The target is a GSKIP domain-containing protein from jawed vertebrates, possibly a single domain of it: MEVDFQPEDSSSFKESIELGDVKDMRLEAEAVVSDVLFAVSEMYVSHSLDSALDVAYINVETRESNRYCLELTEAGLRVVGYGFDQVNEDLSTPYHETVYSLLDTLSPGYRQAFGNALLQRLERLKQTGH

The starting design is a 74-residue minibinder with three helices: SPSYTPEEKSEIREAINEVQSMFIKEIEGLSPEAKREAVERNFEMLSRRIERILGEPLTEEEKRAIREFLEALQ

The predicted pose of the binder on its target:
Amino acid sequence: MEVDFQPEDSSSFKESIELGDVKDMRLEAEAVVSDVLFAVSEMYVSHSLDSALDVAYINVETRESNRYCLELTEAGLRVVGYGFDQVNEDLSTPYHETVYSLLDTLSPGYRQAFGNALLQRLERLKQTGH
Amino acid sequence: SPSYTPEEKSEIREAINEVQSMFIKEIEGLSPEAKREAVERNFEMLSRRIERILGEPLTEEEKRAIREFLEALQ
Repeated sequence: MEVDFQPEDSSSFKESIELGDVKDMRLEAEAVVSDVLFAVSEMYVSHSLDSALDVAYINVETRESNRYCLELTEAGLRVVGYGFDQVNEDLSTPYHETVYSLLDTLSPGYRQAFGNALLQRLERLKQTGH
Repeated sequence: SPSYTPEEKSEIREAINEVQSMFIKEIEGLSPEAKREAVERNFEMLSRRIERILGEPLTEEEKRAIREFLEALQ
């Protein structure tokens, strides 16, 4: 079994024996959702589709009201369905390395929301940096 | 002081969207080294456009925000 551990600097902490180093794609999927939820209409890790340690599914509705089911593996993310909890491999797209790349191709509204976050940060910095 | 004008905000938003779109397409499939080079080029391009819009140099914190934005798109 390919394993990984809770990496951390707890000084020789006995991390090598804990759960190990297997990536849990559901945990990765939750992190992905948290990163971009602000820029989409709805997004959550699927509980209806069977996931495993090596695969998770994410439902997303973009600001354009388009619905997709995404597959997350170590290969990245791809569309596997054009609705929530739908998987049809004949309709799947190529993998993207990141959710940002994938959503940018799917959603002009995502792209604008992501870029607006930078604009807002710059404006806040100007207000504090006269 | 203190806020961007509506015109500045609109022009900066457009610059960000254009660079974001070009950058994401540019880096697809590039090696890690080539991606780092693309970050630097696009950082310089976007920074210069924003400085032109504002008529003043960006602070180091503003530059860091732009770089982090591009790095987060990889």

The site follows a target helix whose hydrophobic face (F114, L118, L119, L122, L125) is bordered by charged residues, and extends to a polar patch around E97, S101 and D104. Residues numbered above 74 here are always the target's, and the rest are the binder's. All structures and outcomes are computed, not measured in a lab. Each mutant is made from, and compared with, the best design so far: the baseline.

## R13H and I66L

R13 rests against target L119, and I66 against L122. What do R13H and I66L do together? Computed binding stays about level. H13 adds N116 and L66 adds L118, but Y4 loses its hydrogen bond to the L122 backbone and K9 leaves L119. Gains and losses may cancel, and neither mutation is kept.

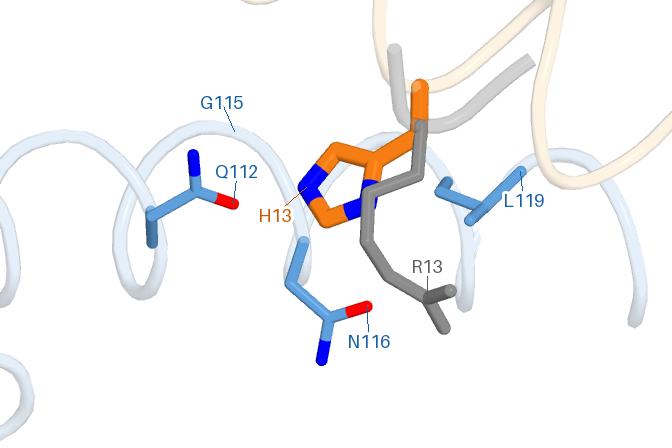
R13H near Q112, G115, N116 and L119, with the old side chain gray, the new one orange and target residues blue. Dashes in these pictures mark polar contacts in a single prediction; the discussion ignores those that don't recur across predictions.

## F69H

In helix 3, F69 lies against target F114, G115 and L118. How does F69H fare? Predicted affinity increases, making this the new baseline. H69 retains F114 and L118, and I66 now reaches L118 too. The smaller ring may let its neighbors settle closer.

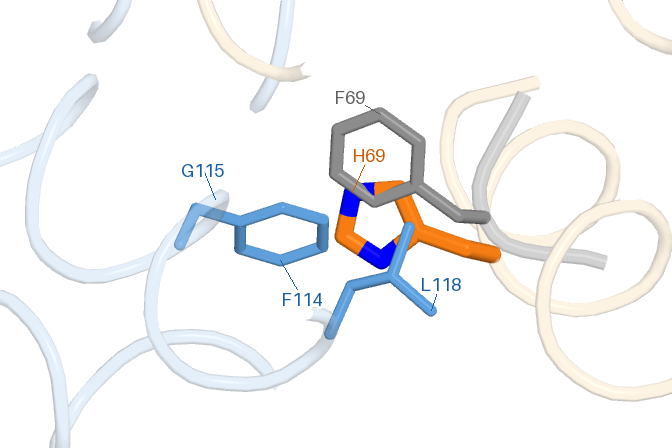
F69H beside target F114, G115 and L118.

## I16R and I66M

I16, in helix 1, covers target G115, L118 and L119, while I66 meets L118 and L122. What about I16R with I66M? Computed binding drops sharply, so the baseline stands. R16 hydrogen-bonds to the G115 backbone but abandons both leucines, M66 loses L118, and Q20 loses its bond to R111. A charge on this hydrophobic face is a plausible cause, though the mutations are not tested separately.

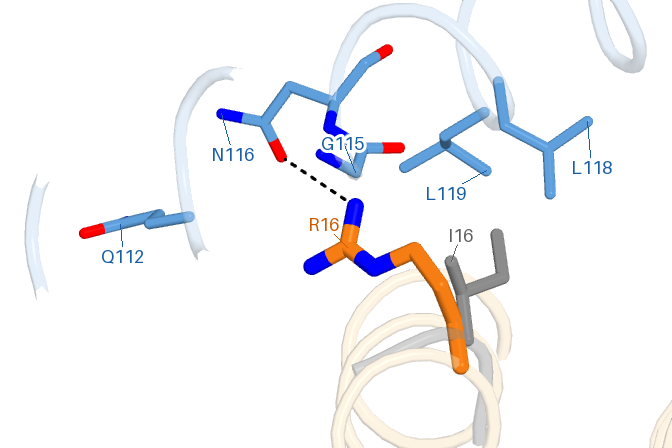
I16R among target Q112, G115, N116, L118 and L119.

## G29K

The backbone of G29, in the loop after helix 1, hydrogen-bonds to target E97. What happens with G29K? The mutant is predicted to bind more weakly and is dropped. Despite carrying the opposite charge to E97, K29 finds no lasting contact. Glycine probably permits a loop shape that lysine disfavors.

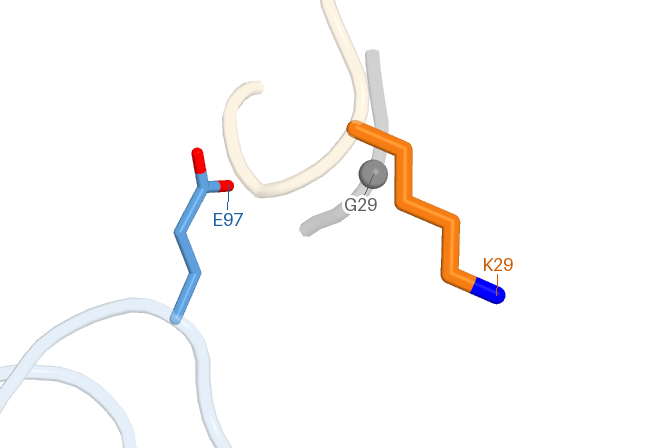
G29K and target E97.

## Q20D

From helix 1, Q20 hydrogen-bonds to the backbone of target R111. What does Q20D do? It is predicted to destabilize the complex severely, so glutamine stays. D20 only grazes F114 and G115, and E28 loses its bond to S101. Aspartate is shorter and cannot donate a hydrogen bond to a backbone carbonyl, which likely explains the cost.

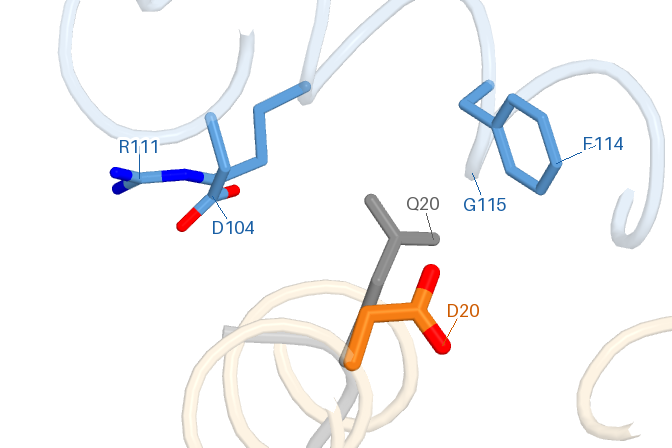
Q20D with target D104, R111, F114 and G115.

## S3G and L73Q

Near opposite ends of the binder, S3 hydrogen-bonds to target Q127 and L73 leans on Y100 and F114. Where do S3G and L73Q lead? Computed binding goes up, and both join the baseline. G3 gives up the hydrogen bond, Q73 keeps both aromatic partners, and I24 gains Y100. A freer terminus or a more polar interface edge might help, but neither mutation can be credited alone.

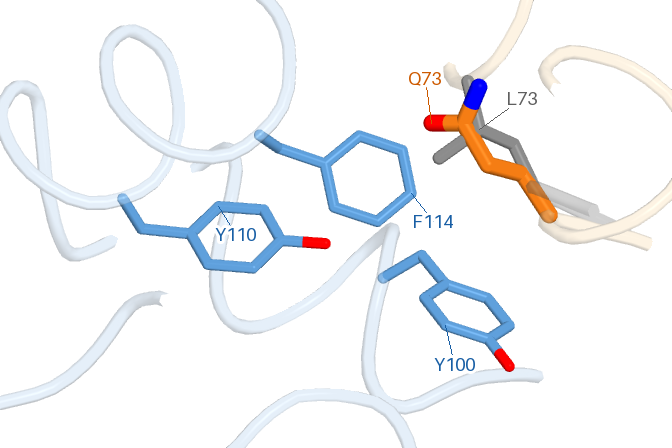
L73Q beside target Y100, Y110 and F114.

## S1W

The terminal S1 brushes target K126, Q127 and H130. Does S1W make a difference? Predicted affinity hardly moves, and serine remains. W1 lies against E123, K126 and Q127, with a backbone hydrogen bond to Q127. Contacts from a presumably mobile tail may be worth little.

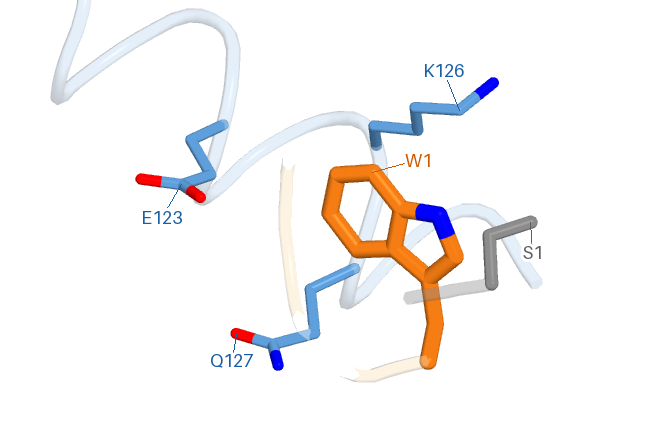
S1W near target E123, K126 and Q127, with the old binder laid onto the new pose.

## Y4L and Q73V

Y4, in the opening loop, nestles among target L119, L122, E123 and K126, hydrogen-bonding to L122 and E123. Q73 touches Y100 and F114. What follows from Y4L with Q73V? Predicted affinity decreases, and the pair is discarded. L4 touches only E123 and loses the hydrogen bonds, while V73 keeps its partners. That suggests the missing tyrosine matters, although I24 also leaves Y100 and Q73V could contribute.

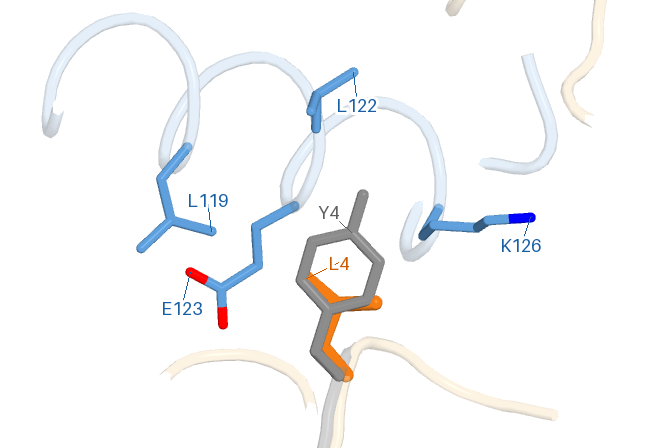
Y4L among target L119, L122, E123 and K126.

## S21T

S21, in helix 1, hydrogen-bonds to target D104. How does S21T compare? It is predicted to bind about as tightly, leaving the baseline in place. T21 merely skims D104 and R111, so the serine's bond seems dispensable.

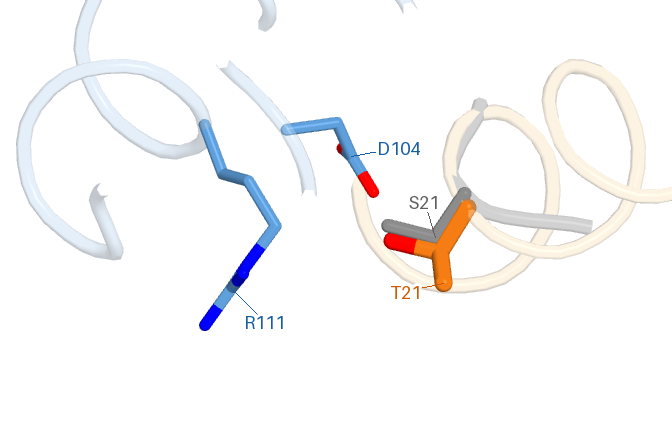
S21T near target D104 and R111.

## N17I

One turn earlier, N17 makes only glancing contact with target R111 and G115. What comes of N17I? This mutant is predicted to bind more tightly and becomes the baseline. I17 settles against R111 and Q112, and R13 gains a hydrogen bond to N116. Long polar side chains have nonpolar stems, which probably give isoleucine a useful surface.

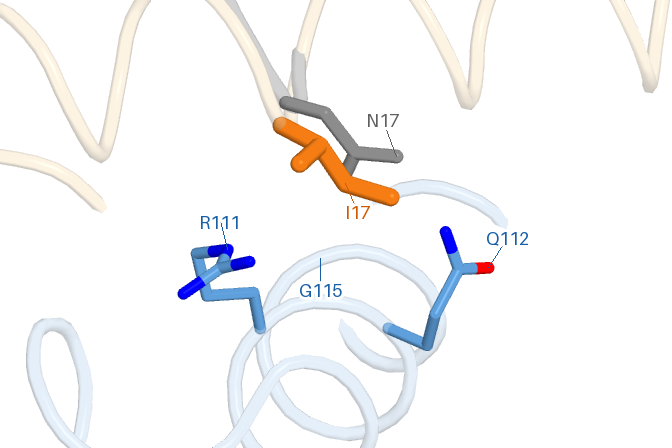
N17I with target R111, Q112 and G115.

## A65I

A65, in helix 3, touches target R121. What does the bulkier A65I do? Computed binding is essentially unchanged, and alanine stays. I65 adds L125 and I66 picks up L118, but Y4 loses its bond to L122, perhaps offsetting the extra packing.

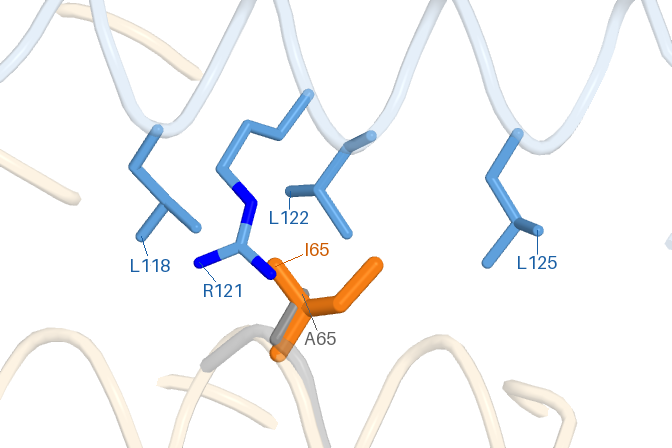
A65I among target L118, R121, L122 and L125.

## I50K and A65L

I50, in helix 2, just reaches target L122, while A65 sits against R121. How do I50K and A65L fare together? Predicted affinity holds steady, and neither is adopted. Both new side chains contact L122, and L65 also spans R121 and L125. Meanwhile I66 leaves L122 and E62 leaves L125, so the newcomers may simply take over surface already covered.

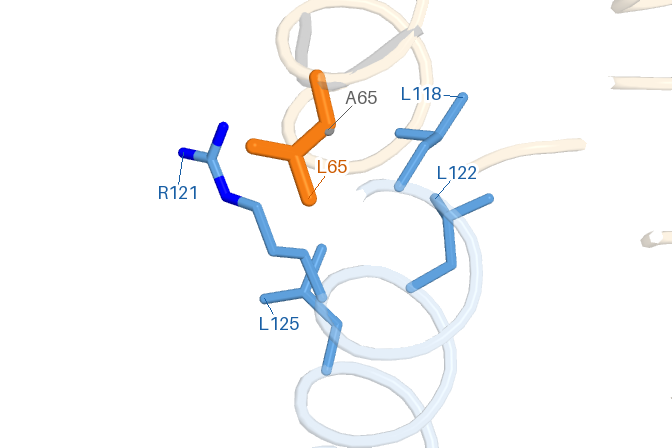
A65L beside target L118, R121, L122 and L125.

## I24L

I24, in helix 1, fits against target Y100, S101 and D104. Does I24L change anything? The predicted stability of the complex is much the same, so I24 remains. Leucine meets the same partners, suggesting that either branching pattern fits.

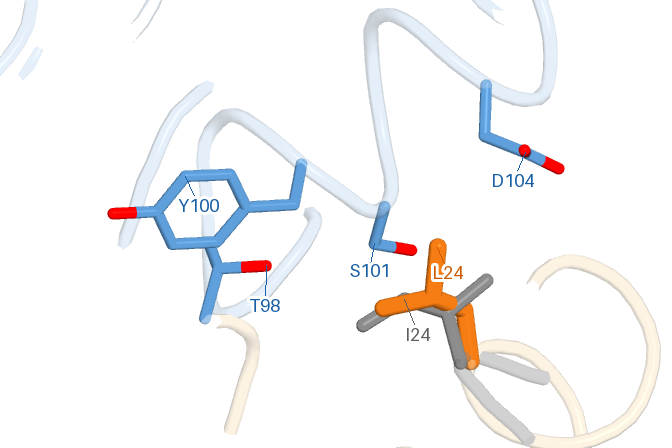
I24L with target T98, Y100, S101 and D104.

## E62F

In helix 3, E62 lies along target L122 and L125. What is the effect of E62F? Computed binding shows no clear shift, and the baseline holds. F62 extends to K126 and H130, but Y4's hydrogen bonds and the salt bridge from E56 to K126 disappear. The ring appears to trade polar interactions for packing.

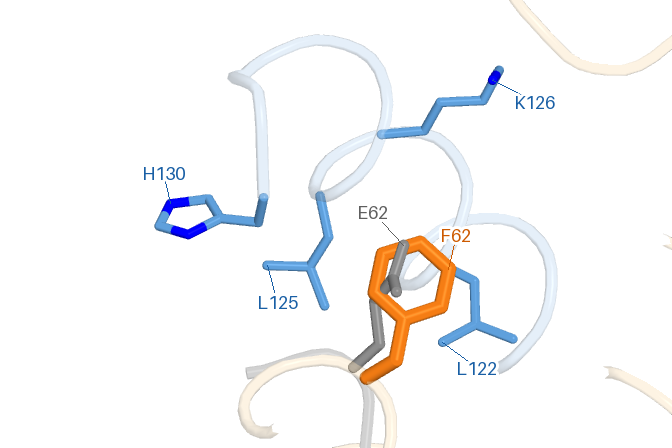
E62F among target L122, L125, K126 and H130.

## A65H

With A65 still resting on target R121, what does A65H bring? Predicted affinity is about the same, and the mutation is left behind. H65 contacts L125 instead, and E68 loses its salt bridge to R121. Either the new contact compensates or that bridge contributes little.

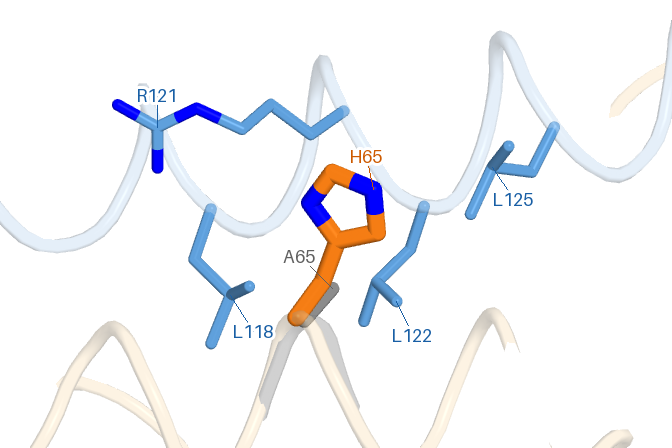
A65H near target L118, R121, L122 and L125.

## L46A

L46, in helix 2, scarcely reaches target L118. What happens when L46A trims it? Computed binding stays roughly where it was, and leucine is retained. A46 has no persistent target contact, but there was probably little to lose.

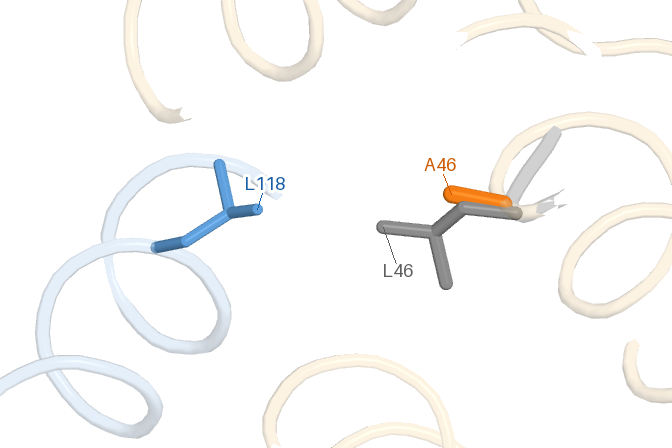
L46A and target L118.

## E61D

E61, early in helix 3, touches target L125 and H130. How does E61D compare? It is predicted to bind similarly and is not carried forward. D61 keeps the same charge and partners, so the extra length seems unnecessary.

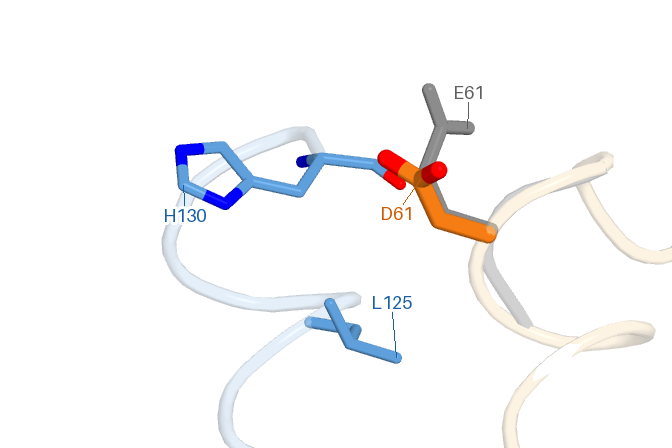
E61D beside target L125 and H130.

## The design and its target

The best design overall carries S3G, N17I, F69H and L73Q, and is predicted to bind far more tightly than the start: SPGYTPEEKSEIREAIIEVQSMFIKEIEGLSPEAKREAVERNFEMLSRRIERILGEPLTEEEKRAIREHLEAQQ

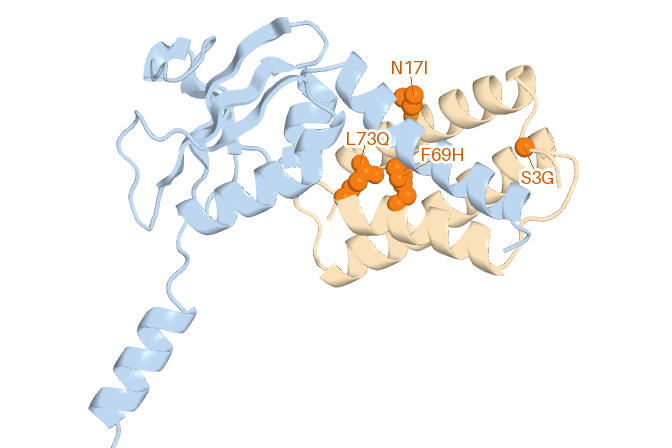
The whole final complex, with the target pale blue, the binder pale orange and side chains that differ from the start as orange spheres.

The predictions favor a binder that covers the target's leucine-rich face with nonpolar side chains, as I12, I16 and I66 do, and anchors itself to the target backbone through Y4 and Q20. They also favor glycine at 29 beside target E97, isoleucine at 17 against R111 and Q112, and histidine over phenylalanine at 69. Glycine at 3 and glutamine at 73 are supported only as a pair.

The changes to avoid are aspartate at 20 and lysine at 29, and probably arginine at 16 and leucine at 4, though those two appear only alongside other mutations. Extra bulk at 1, 62 or 65 leaves predicted affinity about level, often because new contacts seem to come at the expense of existing ones.